Reshaping a minibinder against NrdI

The surface this binder covered was a patch of loops and a short helical stretch, where an isoleucine and a tryptophan lay between two arginines, beside a glycine-containing loop. It belongs to NrdI, the class Ib ribonucleoside-diphosphate reductase assembly flavoprotein of Shouchella clausii. All structures and effects on binding described here were predicted by computer, not measured in a laboratory.

Target sequence: MWKDWREFSILIYYYSKTGNVKSFVGKLSGSHEIYSIQDDPPPISPFVLITHTTGIGAVPGAVQKFLAKYGHLLKAVAVSGNRIWGRNYGKAGDIISEQFSVPLIHKFELRGMPSDVKKFESEVSKFE

Starting binder: SERIRRYRKLIREIKRLYRIIQNSEDDSPEYDRALDEMSDAFQEYIDYLGSSHPRLRSRSDELIEMADAVNFSDDNSEEAFDEIIELLEEILDD

Predicted complex (target, then binder):
Amino acid sequence: MWKDWREFSILIYYYSKTGNVKSFVGKLSGSHEIYSIQDDPPPISPFVLITHTTGIGAVPGAVQKFLAKYGHLLKAVAVSGNRIWGRNYGKAGDIISEQFSVPLIHKFELRGMPSDVKKFESEVSKFE
Amino acid sequence: SERIRRYRKLIREIKRLYRIIQNSEDDSPEYDRALDEMSDAFQEYIDYLGSSHPRLRSRSDELIEMADAVNFSDDNSEEAFDEIIELLEEILDD
């Protein structure tokens, strides 16, 4: 066997409604496999979720359905939101974190800045 | 009407809060308080739309989508914000 489980990177699954999260994941420089919860096969191993959030803080329905089936493999969550919503900014990430007992490792605005990419990659490296 | 007067006052408050946000240091207490107050004001308007008339529900979604797209660090954030204000005023004129 050419592959050792200790060398297997944690998967990244994302949900992008408006393209912001898709843009963010396109900036990642790591070797992680990145999948769309809508367009790609579901996870068969542990993953980190990056999701779009709405201003009212609700967990998107597509994400809720996905996590109902695969949340037992979830290891961490990060969210894209907008600070215009004040205390409700990225609240869906807090809901997911509490529901699945996993860390909310980063909140970023819209498509994210270079510092958001650095922070996310730093946090994800903890799961390798 | 009393309702129109109330929501015009709310729109003026949202405009005032936008100015505070633009003139405050990022992540300062003043900045954070203004964002919280703006969020509360948007939520009040969204609640009004959702509970008032069924045809106004699409306007609530439109408001949420437009507000979600505002980037305060973007050079054109004032234009995006003015479009939101225009939407809020247009709704009241109905």

Each candidate carried several changes to the binder and was compared with the template, the best design so far.

The first candidate combined D27K, L35V and N71M. Asp27 had formed a salt bridge with target Arg83, Leu35 had packed against that arginine, and Asn71 against target Leu110. It scored far below the template and had no reliable pose. Reversing a charge beside Arg83 may have contributed.

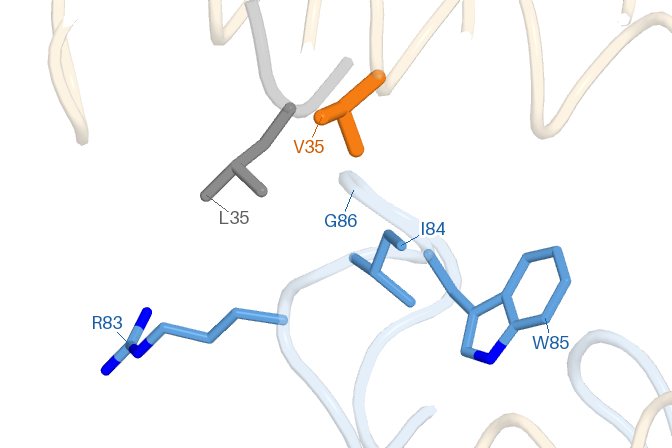
L35V near target Arg83 and Ile84, with the old side chain gray, the new one orange and target residues blue. Here and below, any dashes link polar atoms that lie close in one sampled model; some don't hold up in repeat predictions, and the text doesn't count them.

Next came L35K, D36E and F42Q. Besides Leu35, these replaced Asp36, hydrogen-bonded to the backbone of target Arg87, and Phe42, which rested on target Ile84 and Trp85. The score fell far below the template's, with placement uncertain. Glutamine was probably poor cover for those nonpolar side chains.

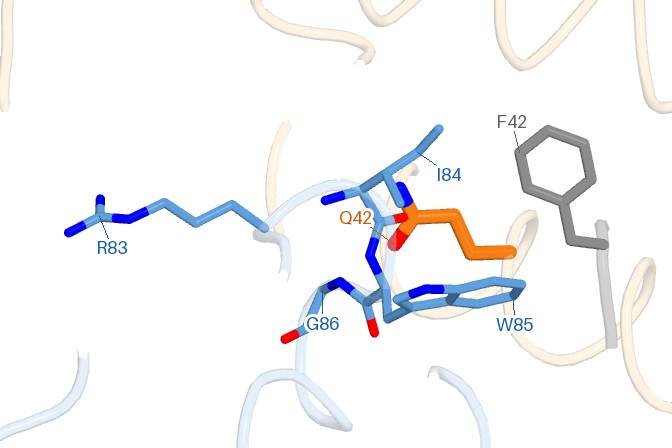
F42Q, overlaid on the earlier pose, near target Ile84 and Trp85.

D27Y, I46V and A69W altered the bridge to target Arg83, a contact with Trp85 and a faint touch on Asn82, respectively. This candidate also scored far below the template. No dependable pose emerged to show why.

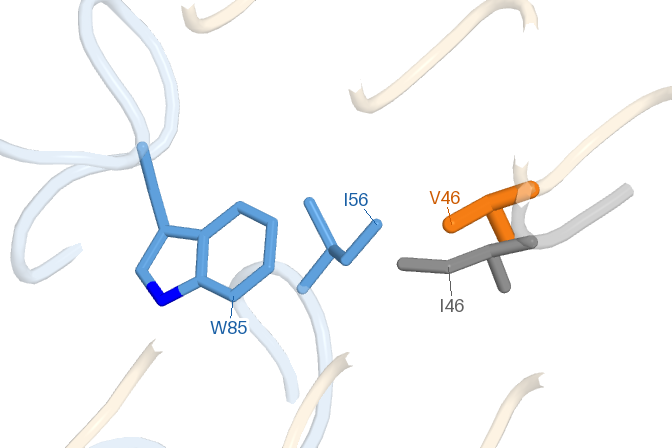
I46V beside target Ile56 and Trp85.

In M38F, A67V and S73R, Met38 had touched target Ile84, Ala67 had met target Asn82, Ile84 and Trp85, and Ser73 had lacked a steady partner. The candidate scored above the template and replaced it. Phe38 and Val67 retained the nonpolar contacts, perhaps filling the space better, while Arg73 formed a salt bridge with target Glu109 despite lying near the like-charged Arg83.

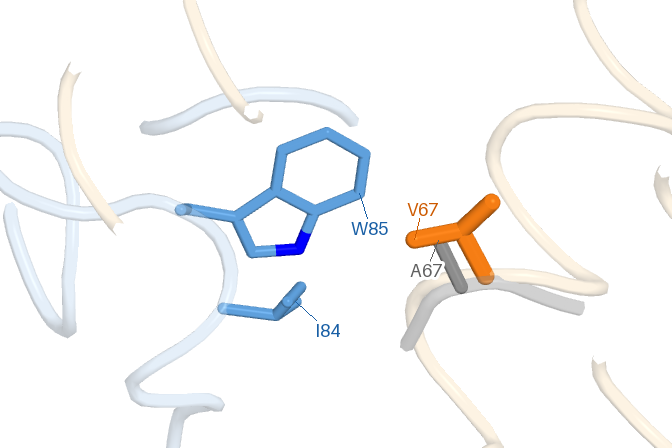
A67V beside target Ile84 and Trp85.

D36M, D40A and D68K removed three acids: Asp36 and Asp40 had held target Arg87, and Asp68 had hydrogen-bonded to target Asn82 and Trp85. The result scored far below the template, without a trustworthy pose. Losing so many polar partners plausibly unsettled it.

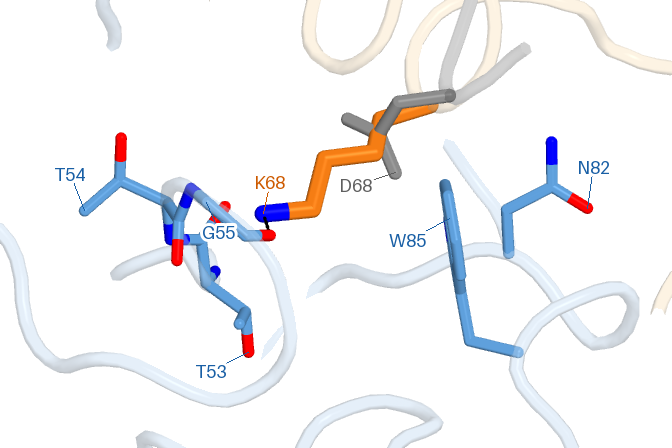
D68K near target Gly55, Asn82 and Trp85.

I21W, L35V and F72K all involved neighbors of target Ile84, which Ile21 had grazed and Leu35 and Phe72 had pressed against. Far below the template in score, this candidate could not be placed confidently. A charged lysine may have suited that greasy spot poorly.

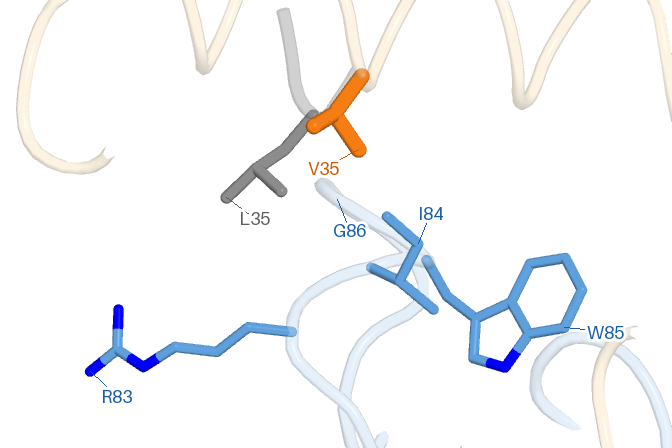
L35V, overlaid on the earlier pose, near target Arg83 and Ile84.

Another candidate brought F42L, I64L and R73Y. Phe42 had lain on target Trp85, Ile64 on target Gly55, Ile56 and Trp85, and Arg73 had paired with target Glu109. It scored far below the template. Leu42 only brushed Trp85, Leu64 kept Trp85 alone, and the salt bridge vanished, suggesting that shape and charge both mattered.

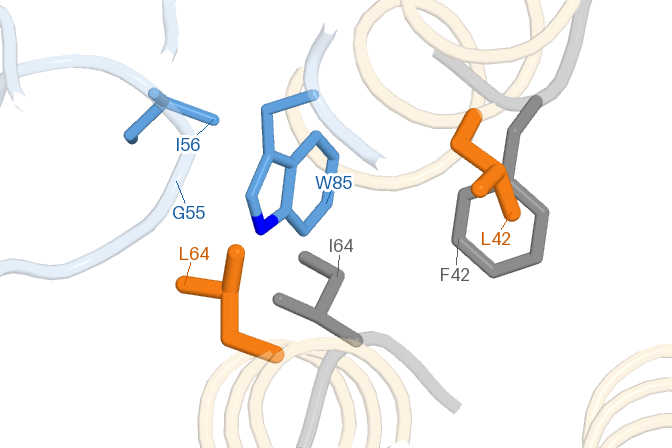
I64L and F42L beside target Gly55, Ile56 and Trp85.

With D27R, F38A and D68N, the old contacts were a slight one to target Arg83, packing on Ile84, and hydrogen bonds to Asn82 and Trp85, respectively. The score came in below the template's. Asn68 bonded to target Gly55 and Trp85, but Ala38 scarcely reached Ile84, a likely cost of removing the ring.

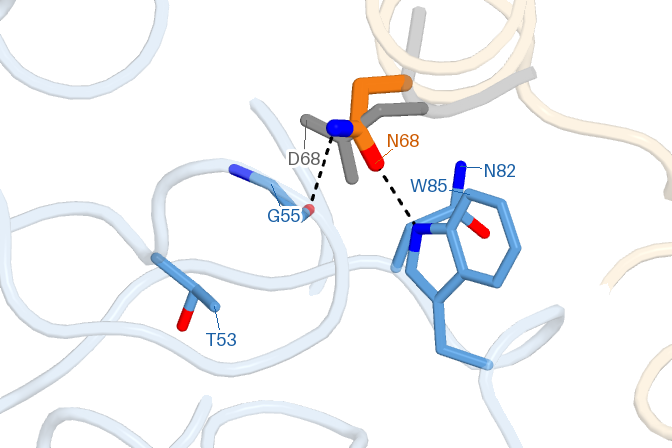
D68N among target Gly55, Asn82 and Trp85.

L35I, D40W and V67M followed. Leu35 had contacted target Arg83 and Ile84, Asp40 had paired with target Arg87, and Val67 had covered target Ile84 and Trp85. They scored far below the template. Met67 kept its partners, but Ile35 lost Arg83 and Trp40 hardly met Arg87. The missing salt bridge was a plausible cause.

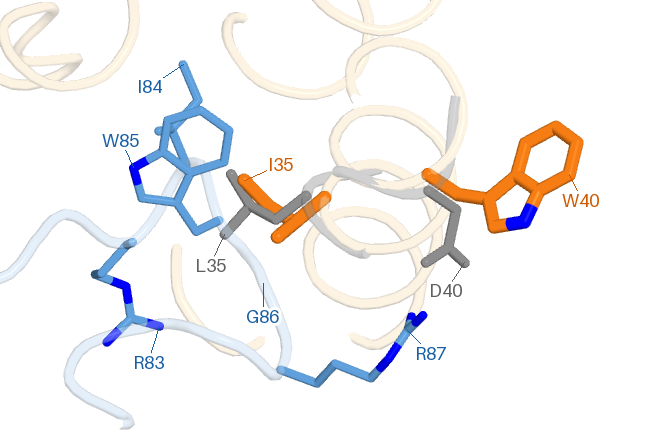
L35I and D40W along the target stretch from Arg83 to Arg87.

L35M, D36Q and F72H replaced residues lying against target Arg83, Ile84 and Arg87. This set scored far below the template and yielded no firm pose. Position 36 may have needed a shorter side chain to meet the target backbone.

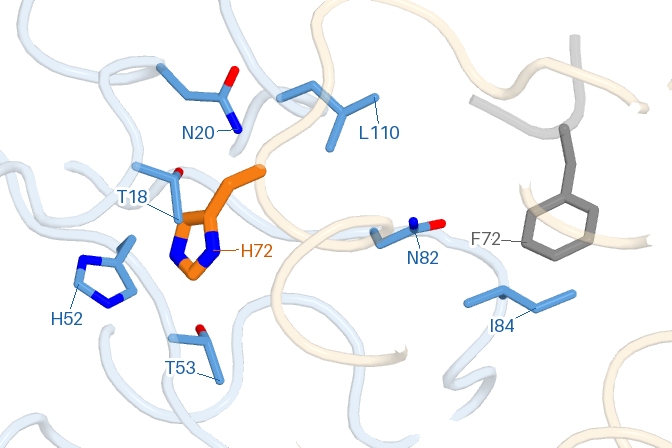
F72H, overlaid on the earlier pose, near target Asn82, Ile84 and Leu110.

L35S, D36N and V70I revisited Leu35 and Asp36, the neighbors of target Arg83 and Arg87, along with Val70, whose backbone bonded to target Asn82. Scoring above the template, this candidate took its place. Asn36 and Ile70 preserved the hydrogen bonds, and Ser35 touched the target only lightly. The smaller residue may have let its neighbors settle closer, since binder Tyr31 now reached target Arg83 and Phe38 reached Trp85.

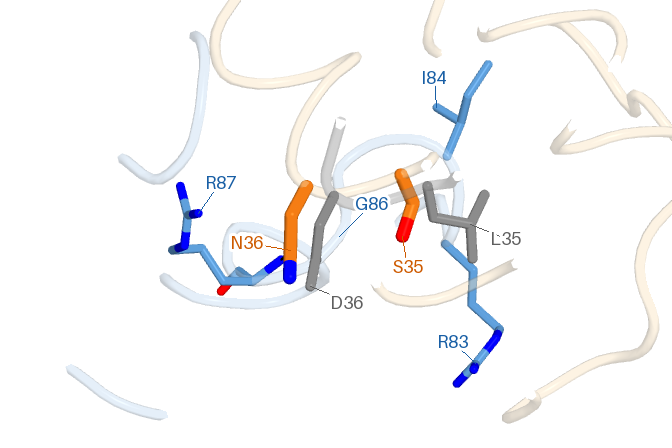
L35S and D36N near target Arg83, Ile84 and Arg87.

Then came L63I, I64V and D68N. Leu63 had made no lasting contact, Ile64 had rested on target Gly55, Ile56 and Trp85, and Asp68 had bonded to target Asn82 and Trp85. The candidate scored above the template, and all three were carried forward. Val64 gave up Ile56, while Asn68 kept its bonds and, like binder Glu65, gained one to the Gly55 backbone. An amide can donate a hydrogen bond where a carboxylate cannot, which may have helped, although D68N had also appeared in a losing set.

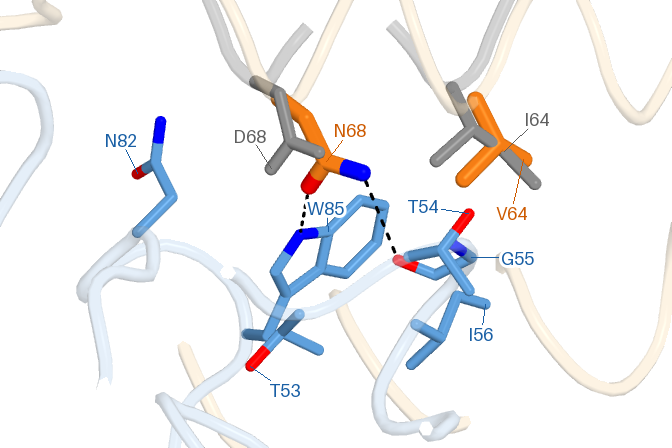
D68N and I64V beside target Gly55, Ile56, Asn82 and Trp85.

D40H, F42Q and N68K changed the partner of target Arg87, the ring over target Ile56 and Trp85, and the amide just introduced. The score landed far below the template's, with no convincing pose. Any of these losses could have been responsible.

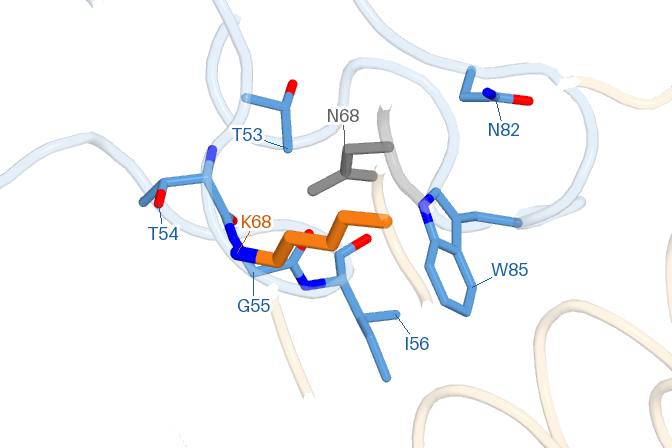
N68K, overlaid on the earlier pose, near target Gly55, Asn82 and Trp85.

In N36D, A69L and N71I, Asn36 had bonded to target Arg87, while Ala69 had skimmed target Leu110 and Asn71 had packed against it. The candidate scored far below the template. Asp36 kept the same contacts, but Ile71 shifted to target Asn82, and binder residues 68 and 70 lost their backbone bonds to it. The trouble therefore probably lay around the binder's loop.

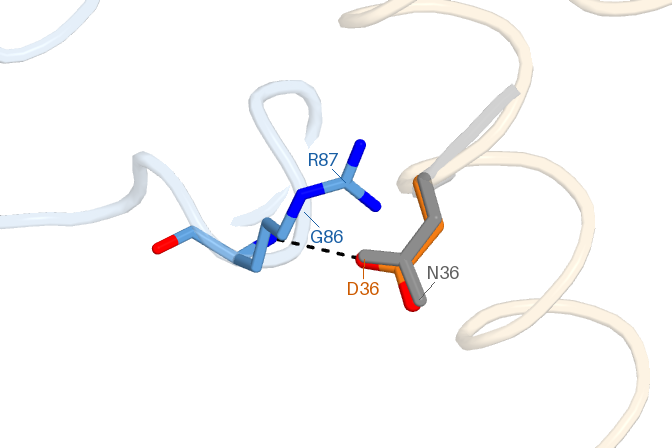
N36D beside target Gly86 and Arg87.

S35A, F38M and V67A altered Ser35, lightly touching the target's helical stretch, Phe38, on target Ile84 and Trp85, and Val67, on Trp85. Together they scored below the template. Ala35 met Ile84 and Ala67 still touched Trp85, but Met38 reached only Ile84, so thinner cover over the tryptophan may explain the drop.

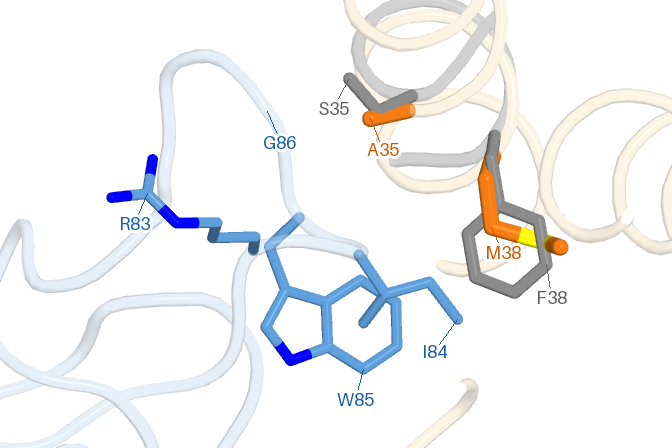
S35A and F38M near target Ile84 and Trp85.

V67M, N68W and I70Y enlarged three residues that had contacted target Gly55, Asn82 and Trp85. The outcome was a score far below the template's. Met67 stayed on Trp85, but Trp68 turned to target His52 and Thr53, and Tyr70 lost its bond to Asn82. The new contacts apparently could not replace the old hydrogen bonds.

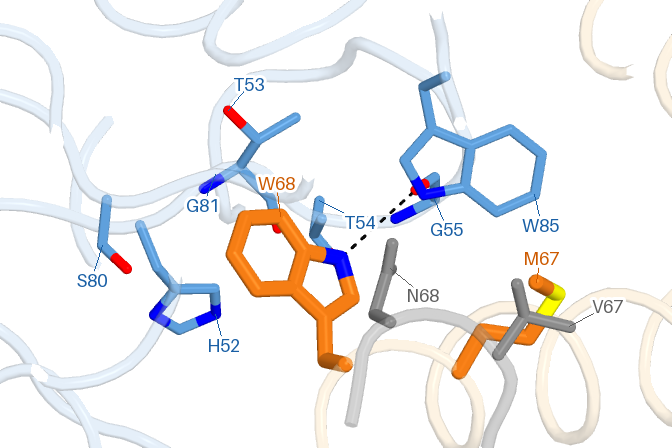
N68W and V67M near target His52, Thr53 and Trp85.

F38L, F42Q and E65R removed both rings on target Trp85 and the glutamate bonded to target Thr54 and Gly55. This candidate scored far below the template and found no secure pose, possibly because the tryptophan lost much of its cover.

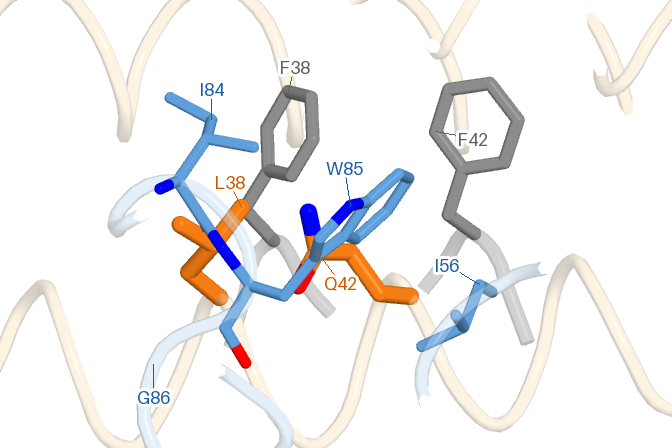
F42Q and F38L, overlaid on the earlier pose, near target Ile56, Ile84 and Trp85.

S35L, F38M and I70V restored starting residues at the light contact near target Arg83, the ring on Ile84 and Trp85, and the backbone bond to Asn82. The score dropped far below the template's. Val70 kept that bond and Leu35 packed against Arg83 and Ile84, but Met38 missed Trp85, and binder Ile21 and Tyr31 lost their contacts. Leucine may have crowded out its neighbors.

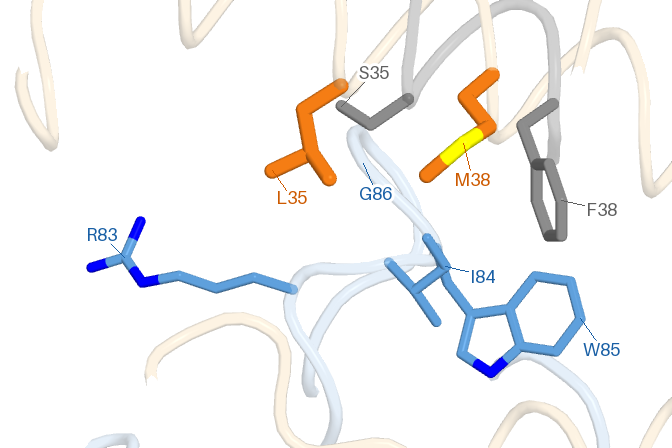
S35L and F38M near target Arg83, Ile84 and Trp85.

The best design was thus the template carrying L35S, D36N, M38F, L63I, I64V, A67V, D68N, V70I and S73R. It scored far above the start, with a confidently predicted interface.

Final binder: SERIRRYRKLIREIKRLYRIIQNSEDDSPEYDRASNEFSDAFQEYIDYLGSSHPRLRSRSDEIVEMVNAINFRDDNSEEAFDEIIELLEEILDD

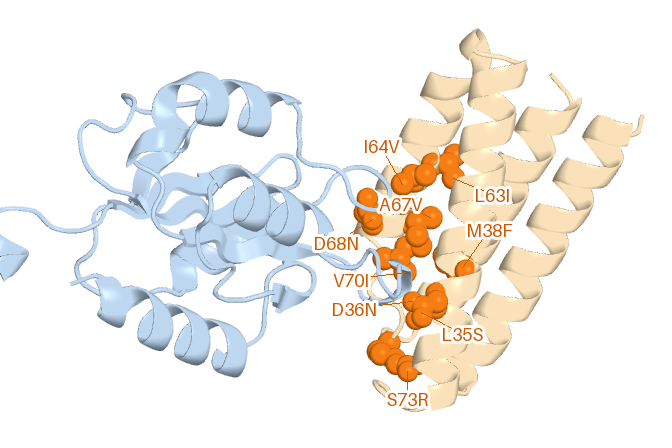
The final complex, with the target pale blue, the binder pale orange and the side chains that differ from the start as orange spheres.

No change was tested alone, so the lessons rest on patterns. The predictions favored a nonpolar cradle around target Ile56, Ile84 and Trp85, built from aromatic rings at binder positions 38, 42 and 72 and compact valines at 64 and 67. Around it they favored short polar side chains: Asn36 and Asp40 for target Arg87, Ser39 for the Trp85 backbone, and Glu65 and Asn68 for the Gly55 loop, with the binder backbone at 68 and 70 holding Asn82. A small serine suited position 35. They disfavored sets that removed the acid at 40, stripped the rings, lengthened residue 36, or put lysine or tryptophan at 68.